The surface our binder covers lies where a helix of the target runs beside a beta strand, offering nonpolar side chains to pack against and a stretch of backbone to hydrogen-bond with. The target is the hydrogenase maturation factor HypA from Gammaproteobacteria, and the binder is a nanobody.

Here is the target: MHELSLCRALIDQLQQQAAVSGFSRVTQIWLEVGVLAAVVPEAMQFGFEAASHGTLAQGAQLHIIRLPAEAYCRACGVKTDIQQRYQPCPHCGEFQLEVVSGETLSVRELEVE

And here is our starting nanobody: QVQLQESGGGLVQAGGSLRLSCAASGSISSINDVGWYRQAPGKQRELVAVIDLLSIEYADSVKGRFTISRDNAKNTVYLQMDSLRPEDTAVYYCNAKNFINGRREYWGQGTQVTVSS

Modelled complex:
């Protein structure tokens, strides 16, 4: 499962960060998930629960924050929210959108001990 | 606290290259996100590139032309800008975030990049 692999990568990074930042347990995680990131929130919750067992993140609460995607239209110069990577500009109808944000998953905040 | 100072901006012809540097003072070892943003006249500040815990993200408009990197030993973040276009003309800002037990965000003063035809 794609989401499970992402959860494993996240927990590996948290383990590395624990050594650098001097914490031993993660209690809460806030993830920002862009609409274009191709991530299913329920699958992330399930994958996180599975991947976190026996790790510093076991029992941690995962909060998923959905973010809109934004794009800049090269034809008419407007910046607009979009729902799909390859859609026409809502303002002018041209297929000239350049995605500015909304394609990734990132950590917004951690609570640790 | 972290203070950020950009350098390396300037005037360059289209097709040319620049390397921006962002020197951090203070402790950066616990900084979890580092990145570059830009603001062109009349536009809102937009993401150019960011290194976070999970990935490196680039704006579509710069993919394949710009490379972000980080040298923790030197407390420095870089943006290598190749194949520059007039549309890349903007003030470029360095950004750093710590998000452990709260969020702290730091911005540099900005450096001007001007790309002429």
């Amino acid at each position: 499962m794609h989401e499970l692999s992402l959860c494993r990568a996240l927990i590996d990074q948290l383990q590395q960060q624990a050594a650098v930042s001097g914490f031993s347990r993660v209690t809460q995680i806030w993830l920002e998930v862009g609409v274009l990131a191709a991530v299913v929130p329920e699958a992330m919750q399930f994958g996180f629960e599975a991947a976190s067992h026996g790790t510093l993140a076991q029992g941690a609460q995962l909060h998923i924050i959905r973010l809109p995607a934004e794009a800049y239209c090269r034809a008419c110069g407007v910046k607009t929210d979009i729902q799909q990577r390859y859609q026409p500009c809502p303002h002018c109808g041209e297929f000239q959108l350049e995605v500015v944000s909304g394609e990734t998953l990132s950590v917004r905040e951690l609570e640790v001990e | 606290q972290v203070q950020l100072q950009e350098s390396g901006g300037g005037l360059v012809q289209a097709g040319g290259s620049l390397r921006l540097s962002c020197a951090a003072s203070g402790s950066i070892s616990s900084i979890n996100d580092v990145g570059w943003y830009r603001q062109a006249p009349g536009k809102q500040r937009e993401l150019v590139a960011v290194i976070d815990l999970l990935s490196i993200e680039y704006a579509d408009s710069v993919k394949g032309r710009f490379t972000i990197s980080r040298d923790n030993a030197k407390n420095t973040v870089y943006l290598q800008m190749d194949s520059l276009r007039p549309e890349d003309t903007a003030v470029y800002y360095c950004n750093a975030k710590n998000f452990i037990n709260g969020r702290r965000e730091y911005w540099g003063q900005g450096t001007q990049v001007t790309v002429s035809s």

Numbering runs sequentially along each chain, without an antibody scheme. Every structure and outcome here comes from computation, and none from experiment. At each step we make substitutions in the best design so far, the incumbent, and compare the result with it.

## Step 1: L53F

We begin in CDR2 with L53F, and computed binding goes up. The binder's Leu53 packs only against target Val107. Phenylalanine keeps that contact and reaches Leu10, Gln13, Leu14 and Gln17 on the target helix, so the larger ring seems to bridge helix and strand. This design becomes the incumbent.

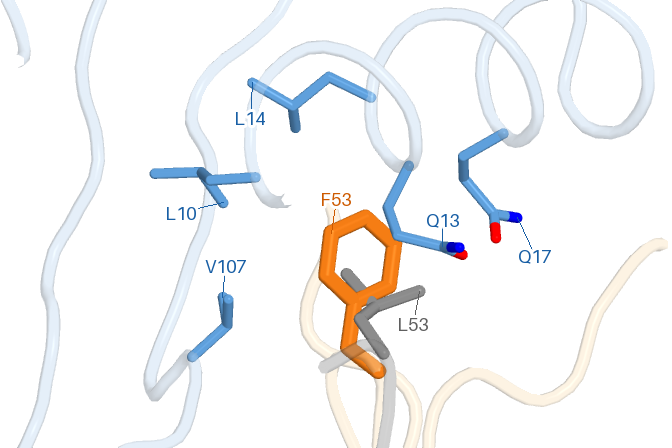
L53F, with the old side chain gray, the new one orange, and target Leu10, Gln13, Leu14, Gln17 and Val107 blue. The close-ups each come from a single predicted structure, whose polar contacts are dashed; only those that persist from model to model count as bonds in the text.

## Step 2: I100F

I100F, in CDR3, is strongly disfavored by the calculation. Binder Ile100 rests against target Gln17, Phe23 and Val112, whereas the variant cannot be placed reliably. The ring may fit poorly in this particular background, but we have no contacts to confirm that.

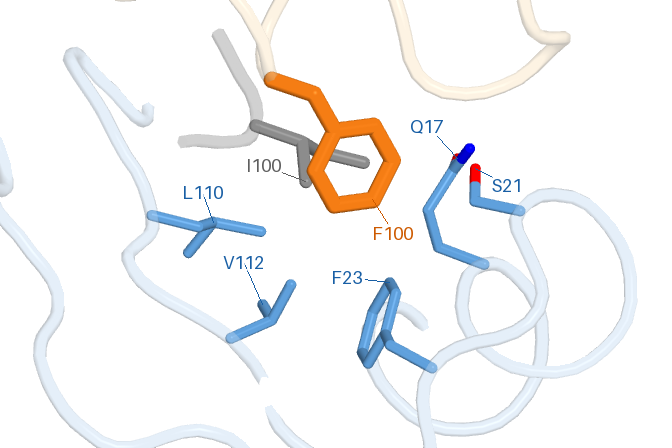
I100F overlaid on the incumbent's pose, near target Gln17, Phe23, Leu110 and Val112.

## Step 3: F53K, N101I, G102Y

Together, F53K, N101I and G102Y give a far poorer predicted binder, with no dependable pose. A charge replaces the bridging ring, and bulky groups replace Asn101 and Gly102, which hydrogen-bond along the target strand at Glu109, Leu110 and Val112. Any of these could be responsible.

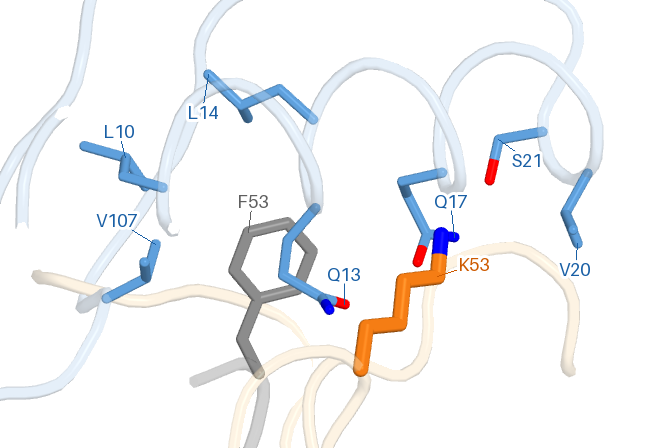
F53K overlaid on the incumbent's pose, near target Leu10, Leu14, Gln17 and Val107.

## Step 4: F99N

F99N, in CDR3, underperforms in silico. Binder Phe99 lies along the target strand from Val107 to Leu110. Asparagine keeps the backbone bond to Leu110 and adds hydrogen bonds to the backbone of Val107 and Arg108, but packs only against Arg108. The polar gains apparently do not repay the lost packing.

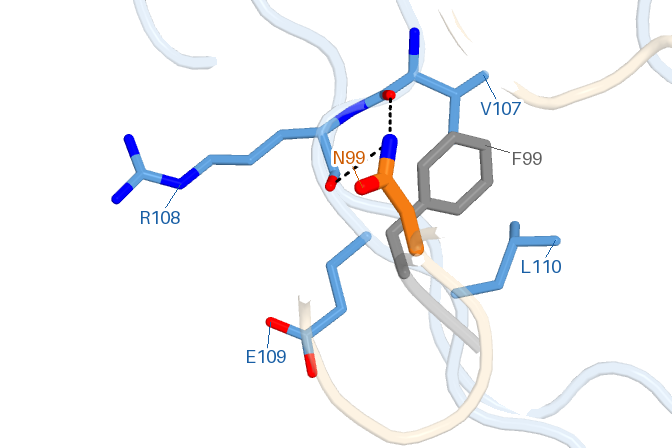
F99N beside target Val107, Arg108, Glu109 and Leu110.

## Step 5: F53L, L54F, N101G

With F53L, L54F and N101G, computed binding goes down sharply. The CDR2 ring moves to position 54, where leucine touches target Leu10, Leu105 and Val107, and CDR3 loses the side chain that bonds to the backbone of target Val112. No trustworthy pose emerges, and we cannot separate the effects.

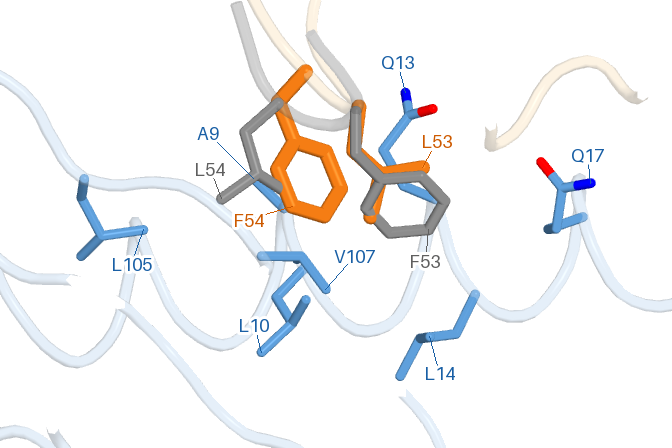
F53L and L54F overlaid on the incumbent's pose, near target Leu10, Gln13, Leu105 and Val107.

## Step 6: G102Y

G102Y alone is predicted to weaken binding greatly. The backbone of binder Gly102 hydrogen-bonds to target Glu109, while tyrosine merely grazes that residue. Glycine can adopt backbone angles that other residues find costly, and this loop may depend on them.

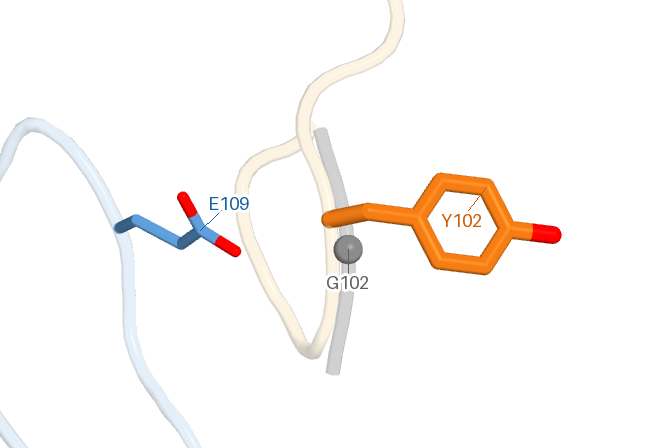
G102Y beside target Glu109.

## Step 7: F53Q

F53Q makes a much poorer predicted binder. Glutamine still meets target Val107, and its backbone bonds to Gln13, but the ring's packing along the helix disappears. A polar amide is probably a weak partner for the target leucines there. Our incumbent still carries only L53F.

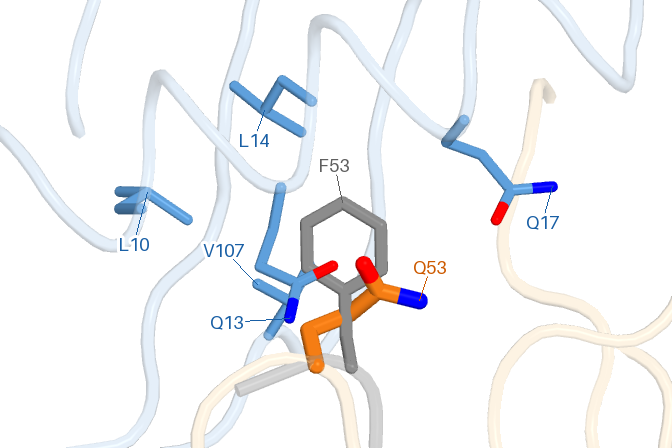
F53Q among target Leu10, Gln13, Leu14, Gln17 and Val107.

## Step 8: D52R, N98V, F99P

The combination D52R, N98V and F99P is favored by the calculation. Binder Arg52 packs against target Ser106, which aspartate hardly reaches. Pro99 keeps the packing on target Val107 and Glu109 and the backbone bond to Leu110. Position 98 has no consistent target contact before or after.

The pose also shifts. In CDR1, Ser27 meets target Val20, while Ser29 and Ser30 hydrogen-bond to Gln17 and Gln13. Binder Phe53 leaves target Gln13, Leu14 and Gln17 and sits between Ala9, Leu10 and the strand. No single substitution can take the credit, and we carry all three forward.

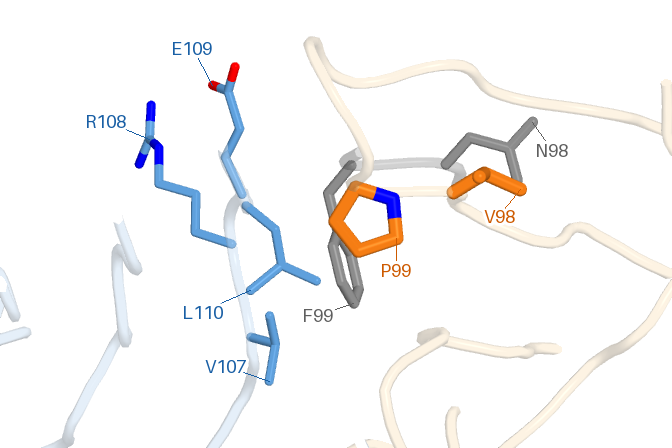
F99P and N98V, with target Val107, Arg108, Glu109 and Leu110.

## Step 9: I100L

Computed binding goes down with I100L. This side chain trades target Val112 for Gln17, Phe23 and Leu110, and binder Arg103 loses its hydrogen bond to the backbone of target Arg108. With gains as well as losses, the contacts do not clearly explain the result.

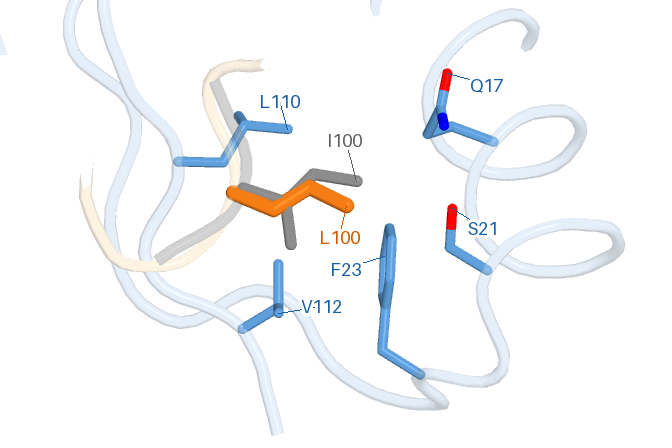
I100L among target Gln17, Phe23, Leu110 and Val112.

## Step 10: S27L, D33E, S55F

S27L, D33E and S55F are jointly disfavored by the calculation. In CDR1, Leu27 gives up target Val20 and Glu33 finds no steady partner. In CDR2, Phe55 packs against the target loop at Glu103 and Thr104 but lacks serine's hydrogen bond to the Leu105 backbone. Binder Phe53 also loses some packing, so the added bulk may unsettle the fit.

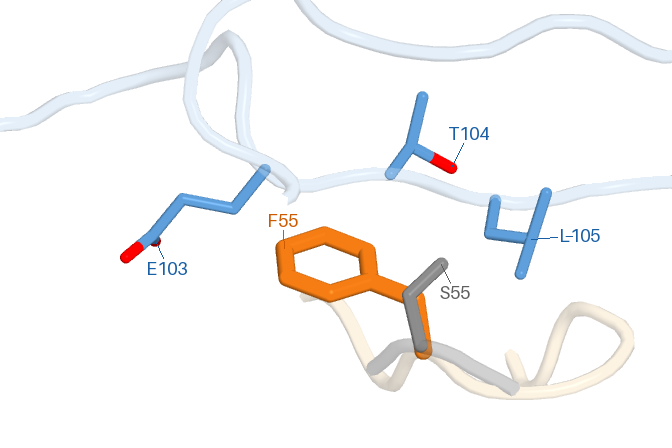
S55F beside target Glu103, Thr104 and Leu105.

## Step 11: F53L, L54I, G102P

The variant with F53L, L54I and G102P underperforms badly in silico. Binder Leu53 touches only target Gln13, where the ring spans helix and strand. Ile54 keeps target Leu6 and Leu105 but loses the backbone bond to Leu105. Pro102, which has no backbone NH, loses glycine's bond to target Glu109. Each loss plausibly contributes.

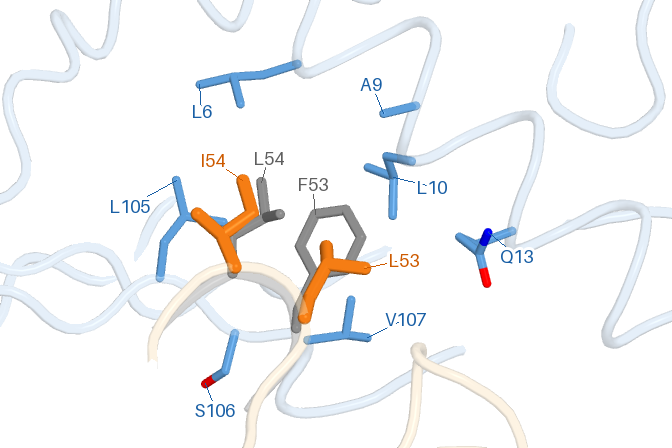
F53L and L54I, with target Leu6, Leu10, Gln13, Leu105 and Val107.

## Step 12: I31L, R52M, I100F

I31L, R52M and I100F together are predicted to strengthen binding. Position 31 lets go of target Val107 and lies along the helix at Gln13, Leu14 and Gln17. Met52 keeps target Ser106 and adds Thr104. Phe100 holds target Val112 while also covering Gln17, Phe23 and Leu110.

Recall that I100F fares very poorly in step 2. Perhaps the shifted pose or the accompanying substitutions now make room for the ring, though we cannot isolate its contribution. This is our new incumbent.

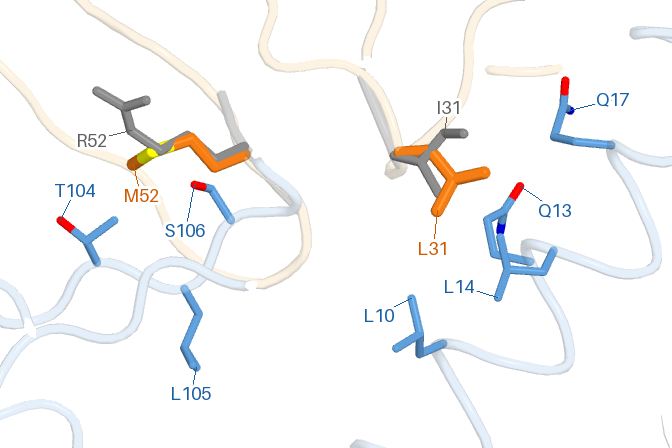
I31L and R52M, with target Gln13, Leu14, Gln17, Thr104 and Ser106.

## Step 13: S30R, F53Y, N101Y

The calculation strongly disfavors S30R, F53Y and N101Y, and finds no reliable placement. Large side chains replace the binder's small hydrogen-bonding partners for target Gln13 and Val112, and the ring beside target Ala9 and Leu10 acquires a hydroxyl. Crowding or burial of a polar group could explain it.

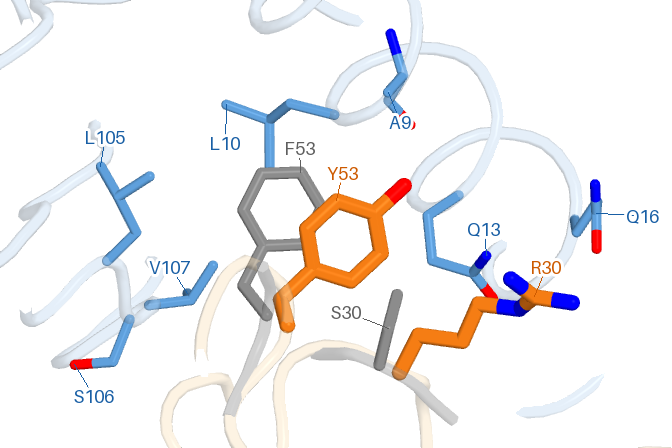
F53Y and S30R overlaid on the incumbent's pose, near target Ala9, Leu10, Gln13 and Val107.

## Step 14: D33T, F53L, G102N

D33T, F53L and G102N send computed binding steeply down, leaving the pose uncertain. Binder Asp33 only brushes target Ser106 and Val107, so the loss of Phe53 or Gly102 seems the likelier cause, given steps 1 and 6.

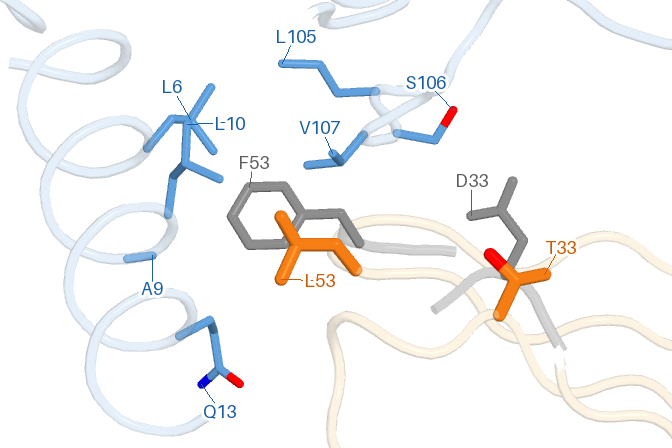
F53L and D33T, with target Ala9, Leu10, Ser106 and Val107.

## Step 15: P99S

P99S yields a far poorer predicted binder. Serine retains target Glu109 and the backbone bond to Leu110, but loses proline's packing against Val107 and Leu110. Binder Ser27, Met52 and Phe53 lose contacts too. As with asparagine earlier, a polar side chain seems ill suited to covering target Val107.

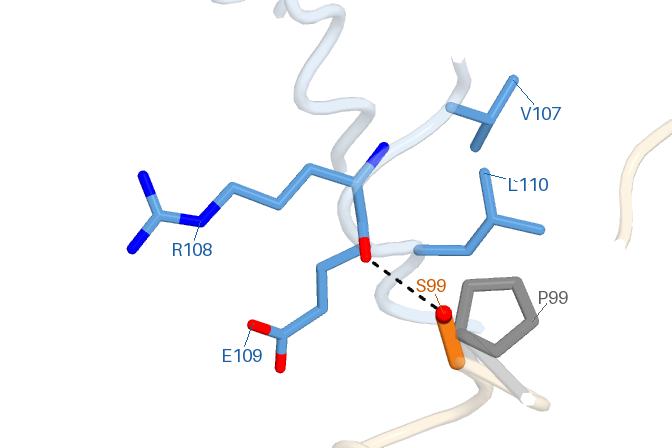
P99S beside target Val107, Arg108, Glu109 and Leu110.

## Step 16: S30H

S30H leaves computed binding essentially unchanged. Histidine packs against target Gln13 where serine hydrogen-bonds to it, and framework Lys63 gains a bond to the backbone of target Val100. The exchange looks about even, and the incumbent stays.

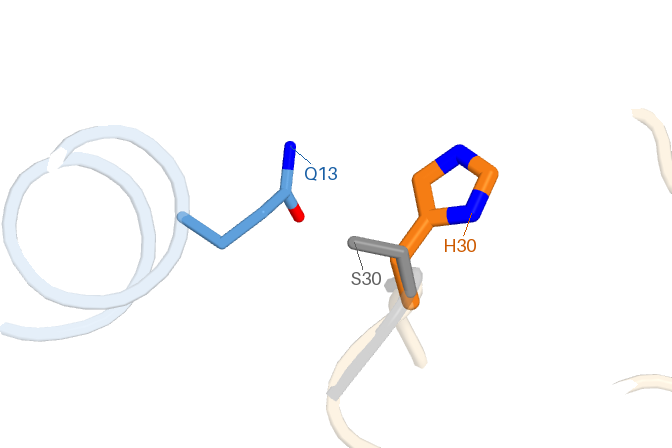
S30H beside target Gln13.

## What this target wants

The best design overall comes from step 12. Relative to the start, it carries I31L, D52M, L53F, N98V, F99P and I100F, and it is a far better predicted binder, with a confidently modelled interface.

Its sequence is: QVQLQESGGGLVQAGGSLRLSCAASGSISSLNDVGWYRQAPGKQRELVAVIMFLSIEYADSVKGRFTISRDNAKNTVYLQMDSLRPEDTAVYYCNAKVPFNGRREYWGQGTQVTVSS

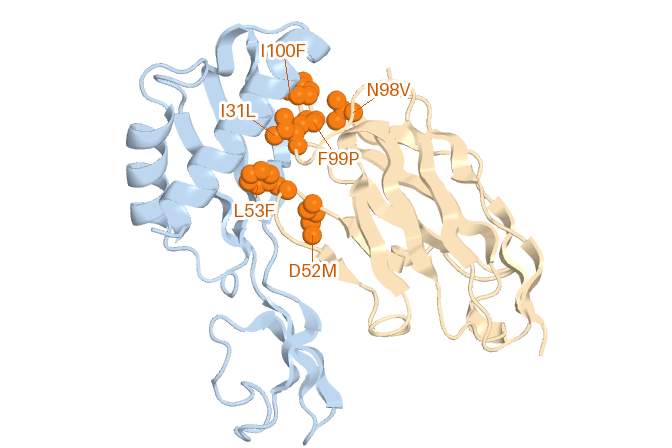
The final complex, with the target pale blue, the binder pale orange, and side chains that differ from the start as orange spheres.

The predictions favor nonpolar packing across the target's helix and strand. The clearest case is phenylalanine at binder position 53, against target Ala9, Leu10 and Val107. Position 99 does best with a nonpolar ring over target Val107, proline in this design. Leu31 on the helix, Met52 by target Ser106 and Phe100 against target Phe23, Leu110 and Val112 are favored as a group, and the value of Phe100 depends on its background.

They also favor preserving the hydrogen bonds along the strand: binder Phe53, Leu54 and Ser55 to target Leu105, Pro99 and Asn101 to target Leu110, and Gly102 to target Glu109. Position 30 accepts either serine or histidine.

What the calculation advises against is a smaller or polar side chain at 53, a polar one at 99, and replacing the glycine at 102. Substitutions at 54, 55 and 101 appear only in disfavored combinations, so keeping those residues is prudent, though the evidence is weaker.